Interviewer: The surface this nanobody covers spans a strand near the target's N-terminus and the helices beside it. The target is the proteic killer suppression protein from Actinomycetes, or possibly one domain of it.

Target sequence: MQLDYATRDLERVCTNARRMQAAYGEIVAKKLKLRLAELSYVDEMADVLGGRGRWEELTGDRAGQWSARLTANWRLIVRPEKRDVITAVIVEIIDYH

Starting nanobody: QVQLQESGGGLVQPGGSLRLSCAASGFTFSTYHMSWVRQAPGEGREWVSYINLYSDIKWYADSVKGRFTIARDNVKNTLYLLMDSLKSDDTAVYYCARSHNGVAGPHAIRFADVWGQGTQVTVSS

This is the structural model for those sequences.
């Protein structure tokens, strides 16, 4: 899939390894890079379910979004969009504390 | 057919300038993150620069920051690298690369799925 980002600040952080590590720390940043790579290799969102990210399709207020586990508390939230190419939009990276 | 074709390389003296071009065809250029990557003789590939879809986020390797400028023209389907203040260490084959995930730095090489043929840049006195 193609990647895009919900905000410019999120894009700056996710496309620069030094900024990513500064924002989230080394461990979360390493996991985030792995999840972004998985999104890049798949042809559709459901293909991530065969991977290592504990991906799940969300419900309720987040219906249409998907979550991956980065660490015990940190999550990556993604929304698939149908464009000219199917695109995974990175929505947020959040701490569930 | 998906293709990237670099041009604009050549022989230049230290302190000189070159402008590289990369013509894209066979795909929707405007929806891909793009990078320049170089390879010196006998060395591995080195990521040089990155540009996003909108040309408002650009990243550079420390070795070229302040000397090189990346740009794109999504109407002409062309990627550019303006190289100023060239040094002998800049001698390499320069490739443009199409990327899916937009991660800059050495990991961008790993995620490039389409490469050009390369254009030779030689900086010598």
């Amino acid at each position: 899939m193609q990647l895009d980002y919900a905000t410019r600040d999120l894009e700056r952080v996710c496309t620069n390894a030094r900024r990513m590590q500064a924002a989230y720390g080394e461990i979360v940043a390493k996991k985030l890079k792995l999840r972004l790579a998985e999104l890049s290799y798949v042809d559709e969102m459901a293909d991530v379910l065969g991977g290592r990210g504990r991906w799940e399709e969300l419900t309720g207020d987040r219906a249409g979004q998907w979550s991956a586990r980065l660490t015990a508390n940190w999550r990556l939230i993604v929304r698939p969009e149908k464009r000219d190419v199917i695109t995974a939009v990175i929505v947020e990276i959040i701490d569930y504390h | 057919q998906v293709q990237l074709q670099e041009s604009g390389g050549g022989l230049v003296q230290p302190g000189g300038s070159l402008r590289l071009s990369c013509a894209a065809s066979g795909f929707t250029f405007s929806t891909y993150h793009m990078s320049w990557v170089r390879q010196a003789p006998g060395e591995g590939r080195e990521w040089v620069s990155y540009i996003n879809l909108y040309s408002d986020i650009k990243w550079y390797a420390d070795s070229v920051k302040g000397r090189f400028t990346i740009a794109r023209d999504n109407v002409k389907n062309t990627l550019y690298l303006l190289m100023d203040s060239l040094k002998s260490d800049d001698t390499a084959v320069y490739y443009c690369a199409r990327s899916h995930n937009g991660v800059a730095g050495p990991h961008a090489i790993r995620f490039a799925d389409v490469w050009g043929q390369g254009t030779q840049v030689t900086v010598s006195s």

How do they meet?

Designer: All structures and binding effects here are computed, so they are presumably sensible estimates, but none is measured. Numbering runs sequentially along each chain, not by an antibody scheme. The binder's CDR1 and CDR3 meet the target strand at Q2 and L3, and CDR3 also reaches target A37 and Y41. CDR2 covers the target's helical stretch from R8 to R19.

Interviewer: What does S99I+H100D+N101V do to the binder?

Designer: It brings a large predicted loss. In the start, these CDR3 residues graze target Q2, pair backbones with target L3 and rest against L3, respectively. The variant has no reliable pose, and no single edit can be blamed.

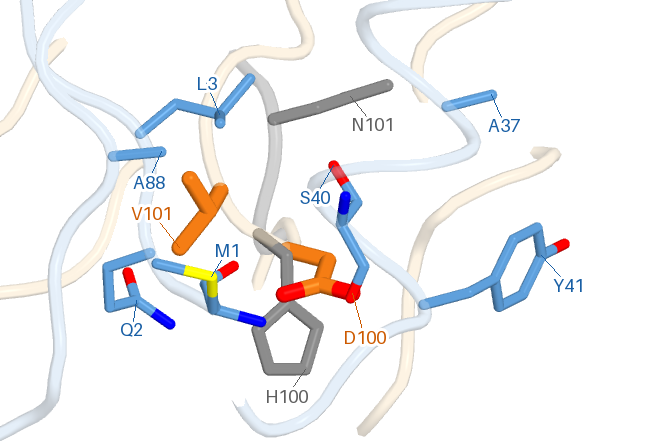
N101V and H100D near target Q2, L3 and S40, with old side chains gray, new ones orange and target residues blue. Here and below, any dashes link polar atoms that lie close in one sampled model; the text follows the consensus of the predictions, so the two can differ.

Interviewer: And T28Y+W59H+G102L?

Designer: It is far inferior by the score, with no dependable placement. Binder T28 and G102 only brush the target, but W59 lies across target R12, T15, N16 and R19 and hydrogen-bonds to T15. Histidine may cover too little of that patch, though the other edits could also matter.

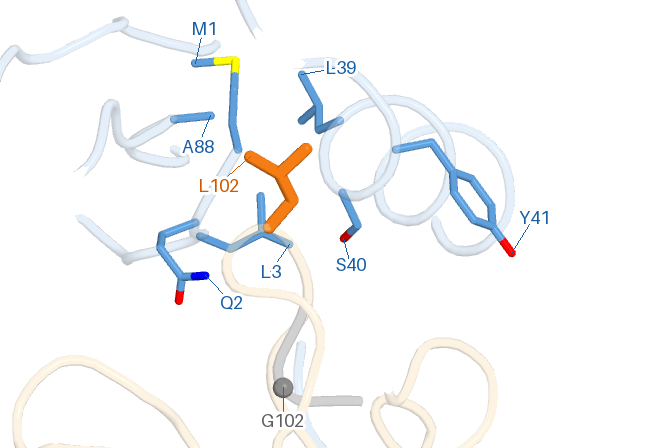
G102L with target L3, S40 and Y41.

Interviewer: What about H33Y in CDR1?

Designer: That is a predicted gain, and it becomes the current lead. Tyrosine keeps the hydrogen bond to the backbone of target L3 and also presses against that residue, while binder H100 gains contact with target Q2. The longer aromatic side chain probably fills the space beside the strand better.

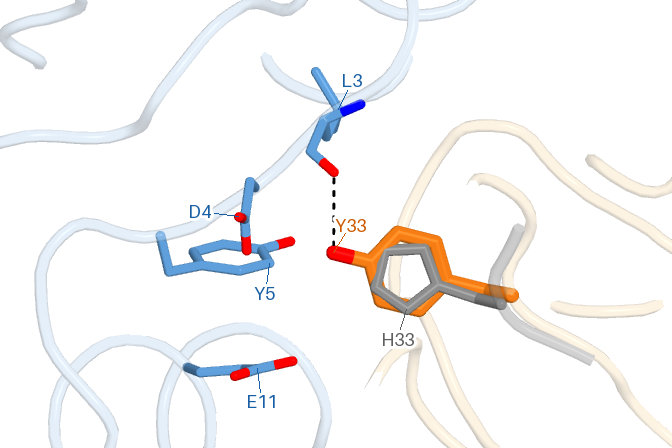
H33Y beside target L3, Y5 and E11.

Interviewer: How does L53T fare?

Designer: It is inferior to the current lead by the score. Neither side chain at this CDR2 position touches the target consistently, yet the pose shifts. Binder Y33 trades target L3 for E11 and T15, binder Y50 leaves T15, and binder T28 gains a backbone hydrogen bond to target D84. Leucine may therefore support the loop's shape.

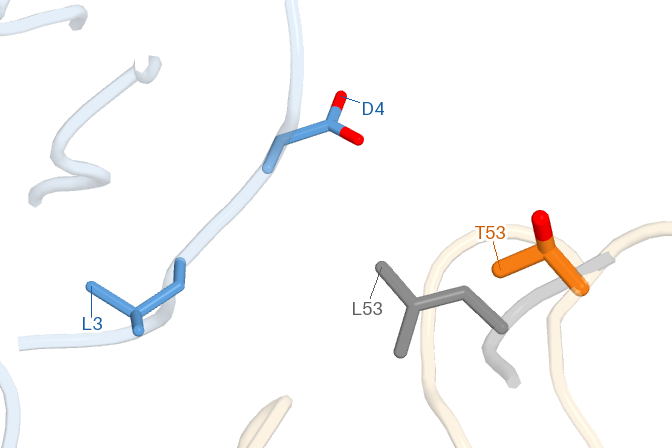
L53T with target L3 and D4.

Interviewer: What happens with Y32E?

Designer: A large predicted loss follows, and the binder has no convincing position. This CDR1 tyrosine only skims target Q2 in the current lead, so its contacts do not explain the size of the drop.

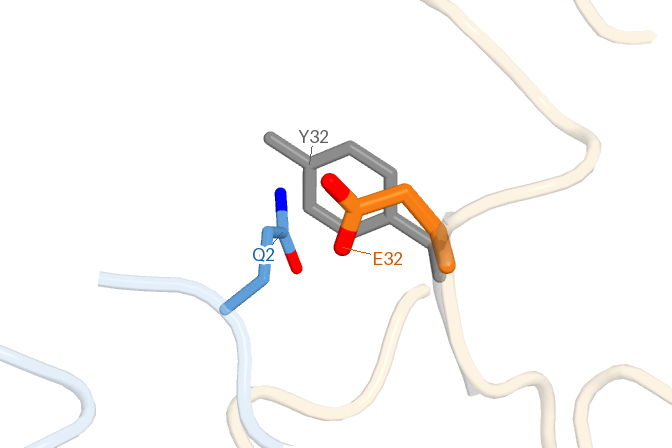
Y32E beside target Q2.

Interviewer: And D56E in CDR2?

Designer: By the score it is far inferior, with no trustworthy pose. The aspartate forms a salt bridge with target R8 while sitting near the like charge of target E11. An extra methylene might upset that balance of attraction and repulsion.

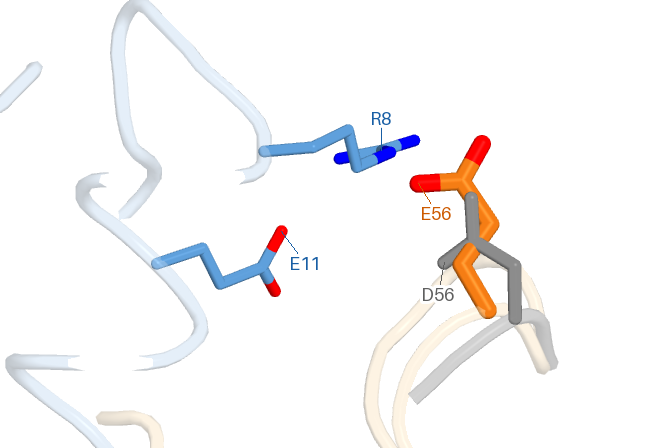
D56E near target R8 and E11.

Interviewer: What comes of Y32L+H100N+A104F?

Designer: The predicted loss is large, and the placement is uncertain. Binder Y32 and H100 both meet target Q2, while H100 and A104 make backbone hydrogen bonds with target L3 and T15, respectively. Phenylalanine could crowd the close approach to T15, but its effect is not isolated.

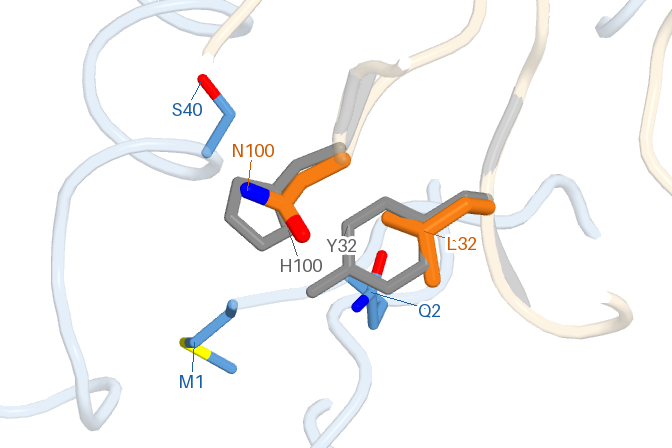
H100N and Y32L near target M1, Q2 and S40.

Interviewer: How about T31S+H100K+N101V?

Designer: This variant is superior by the score, and all three edits join H33Y in the current lead. Binder position 31 still just grazes target Q2. K100 gives up histidine's hydrogen bond to Q2 but still leans on it and pairs with the backbone of target L3. V101 keeps L3 and exchanges target S40 for L36, while binder F111 loses target Y41.

A nonpolar side chain plausibly suits those two leucines, although the credit belongs to the whole set. N101V also appears in the unfavorable S99I+H100D+N101V, so its context seems to matter.

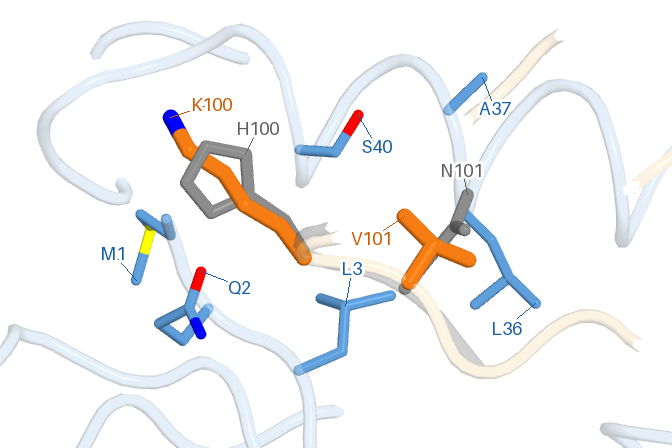
H100K and N101V near target Q2, L3 and L36.

Interviewer: What does G102E do?

Designer: It gives a large predicted loss, with no settled pose. This CDR3 glycine lightly touches target Y5, C14 and T15. There may be no room for a side chain, or the loop may need glycine's backbone freedom.

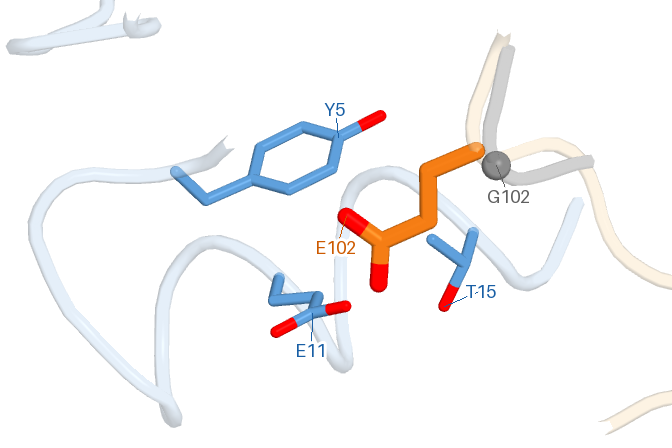
G102E near target Y5, E11 and T15.

Interviewer: And Y54D+I57R+W59Y?

Designer: That set is far inferior by the score and cannot be placed reliably. Binder Y54 hydrogen-bonds to target D4 and rests on R8, I57 lies against target E11 and R12, and W59 spans its broad patch. The edits probably disrupt much of CDR2's packing, and arginine adds positive charge near the target's own arginines.

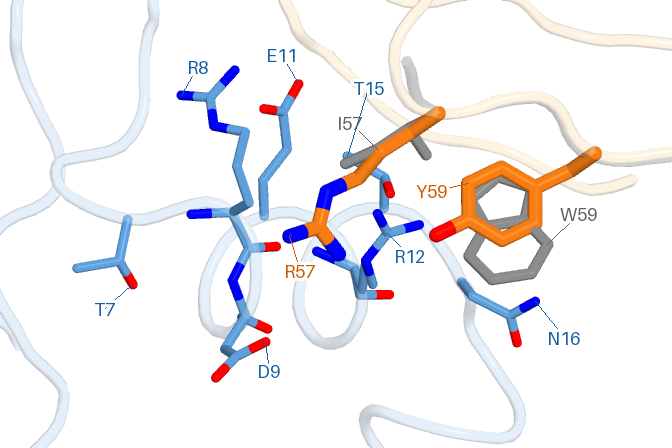
W59Y and I57R near target R8, E11, R12 and T15.

Interviewer: What about S31L+Y32L+G102Y?

Designer: It comes out as a large predicted loss, without a credible pose. Binder S31 and Y32 sit by target Q2, and G102 by target Y5. Replacing the glycine is a reasonable suspect given G102E, but the CDR1 edits may contribute.

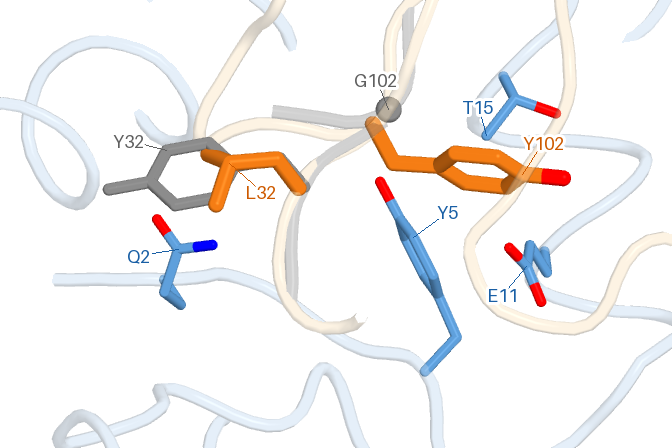
G102Y and Y32L near target Q2, Y5 and T15.

Interviewer: How does S31Q+V101F+F111I compare?

Designer: It is inferior by the score. Binder Q31 gains a backbone hydrogen bond to target Q2, and F101 reaches target A37 and S40 as well as L3 and L36. However, I111 loses the hold that F111 has on A37. That loss or the rigid ring at 101 may be responsible; added contacts alone do not ensure a better design.

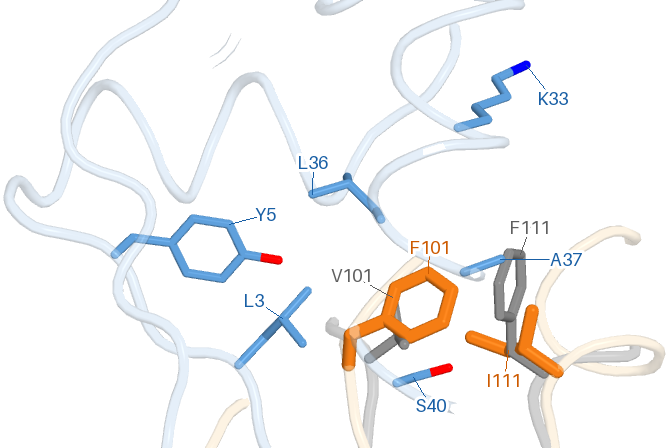
V101F and F111I near target L3, L36, A37 and S40.

Interviewer: And K100P?

Designer: The result is a large predicted loss, with no dependable pose. The lysine lies against target Q2 and pairs backbones with target L3. Proline lacks an amide hydrogen and restricts the backbone, so it likely breaks a pairing that histidine and lysine both allow.

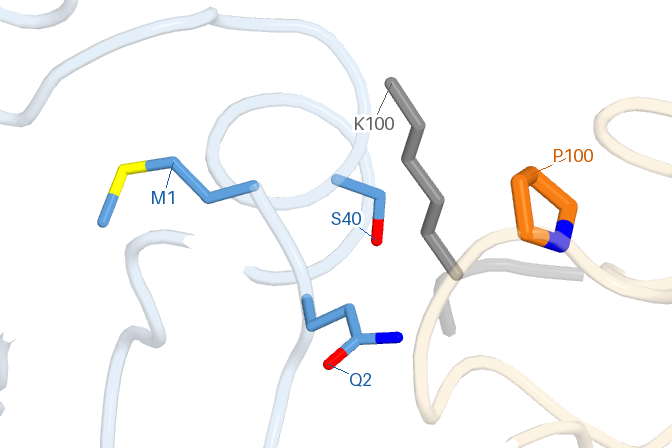
K100P near target M1, Q2 and S40.

Interviewer: What happens with Y32D+I57Y+W59Y?

Designer: By the score, it is far inferior, and its position is unresolved. The edits replace the binder's contacts with target Q2 and the stretch from E11 to R19 at once. Each variant replacing W59 fares poorly, though always alongside other edits.

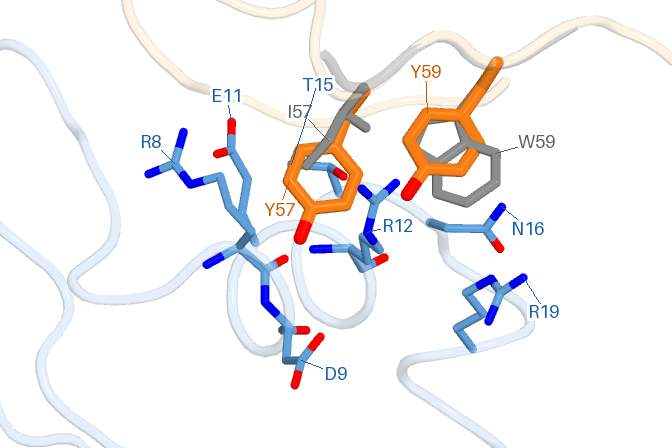
W59Y and I57Y near target E11, R12, T15 and R19.

Interviewer: What about Y50K?

Designer: It produces a large predicted loss and no clear placement. This CDR2 tyrosine rests on target T15, and a flexible, charged lysine probably cannot supply the same flat surface.

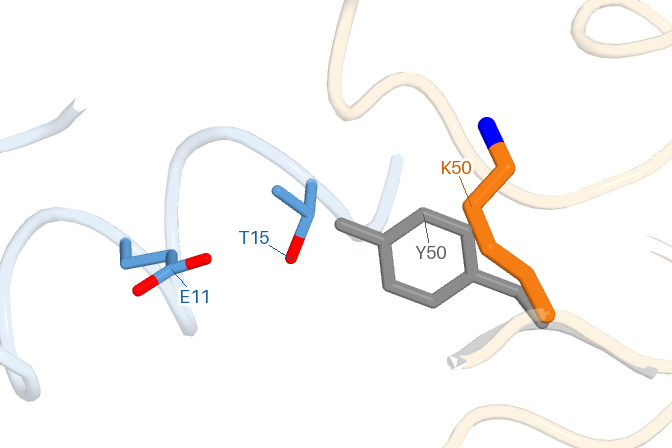
Y50K near target E11 and T15.

Interviewer: And V101M?

Designer: That is a predicted gain, and it is carried into the current lead. Methionine keeps target L3 and L36 and extends to A37 and S40. Phenylalanine reaches the same residues, but methionine's flexibility may fit them more easily, and here binder F111 remains. The gain comes despite binder K65 approaching the like charge of target R18.

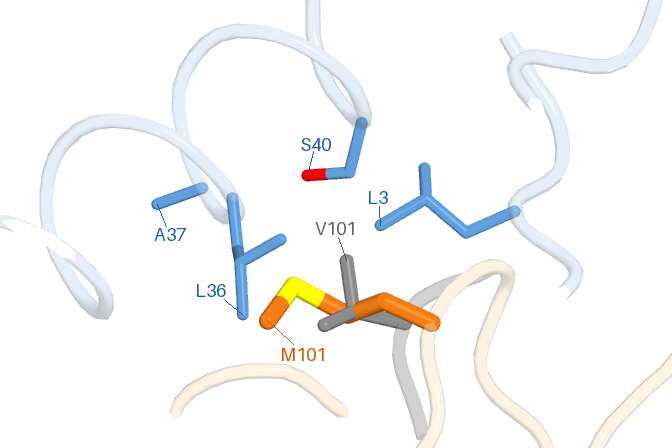
V101M near target L3, L36, A37 and S40.

Interviewer: How does G102R fare?

Designer: It is far inferior by the score, with no reliable pose. In the current lead, the glycine's backbone hydrogen-bonds to target Y5. Since glutamate and arginine both do poorly here, size or backbone shape is a likelier cause than the sign of the charge.

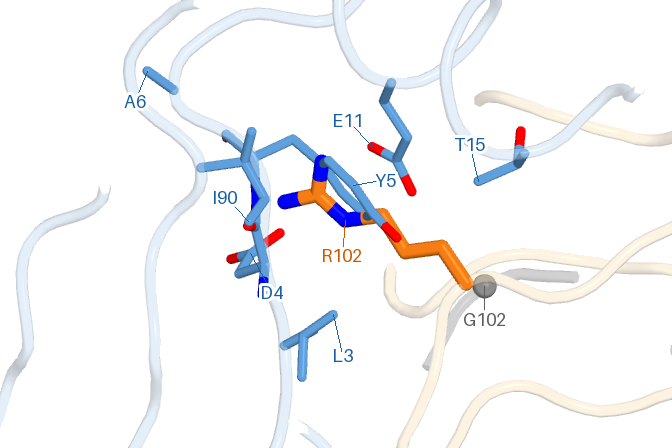
G102R near target Y5, E11 and T15.

Interviewer: Which design is best overall?

Designer: The one carrying T31S+H33Y+H100K+N101M relative to the start. It is far superior to the start by the score, and its interface is predicted with confidence.

Final sequence: QVQLQESGGGLVQPGGSLRLSCAASGFTFSSYYMSWVRQAPGEGREWVSYINLYSDIKWYADSVKGRFTIARDNVKNTLYLLMDSLKSDDTAVYYCARSKMGVAGPHAIRFADVWGQGTQVTVSS

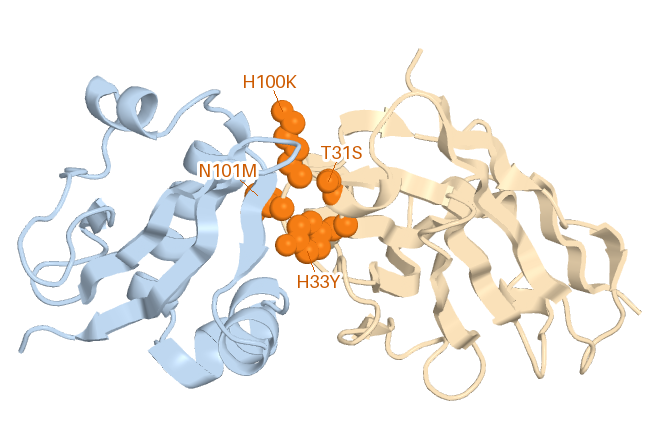
The whole final complex, with the target pale blue, the binder pale orange and side chains that differ from the start as orange spheres.

Interviewer: So what does this target want from a binder?

Designer: Along the target strand, the predictions favor tyrosine at binder position 33, a residue at 100 that can pair backbones with target L3, and glycine at 102. They favor a long, flexible, nonpolar side chain at 101 for target L3, L36, A37 and S40, with binder F111 kept against A37.

Across the target's R8 to R19 stretch, the favored designs retain binder Y50, Y54, I57 and W59 for packing, N52 and A104 for hydrogen bonds, and D62 for a salt bridge to target R18. Of these, only Y50 is varied alone. The predictions argue against proline at binder position 100, bulk at 102, an acid at 32, lysine at 50, threonine at 53 and a longer acid at 56.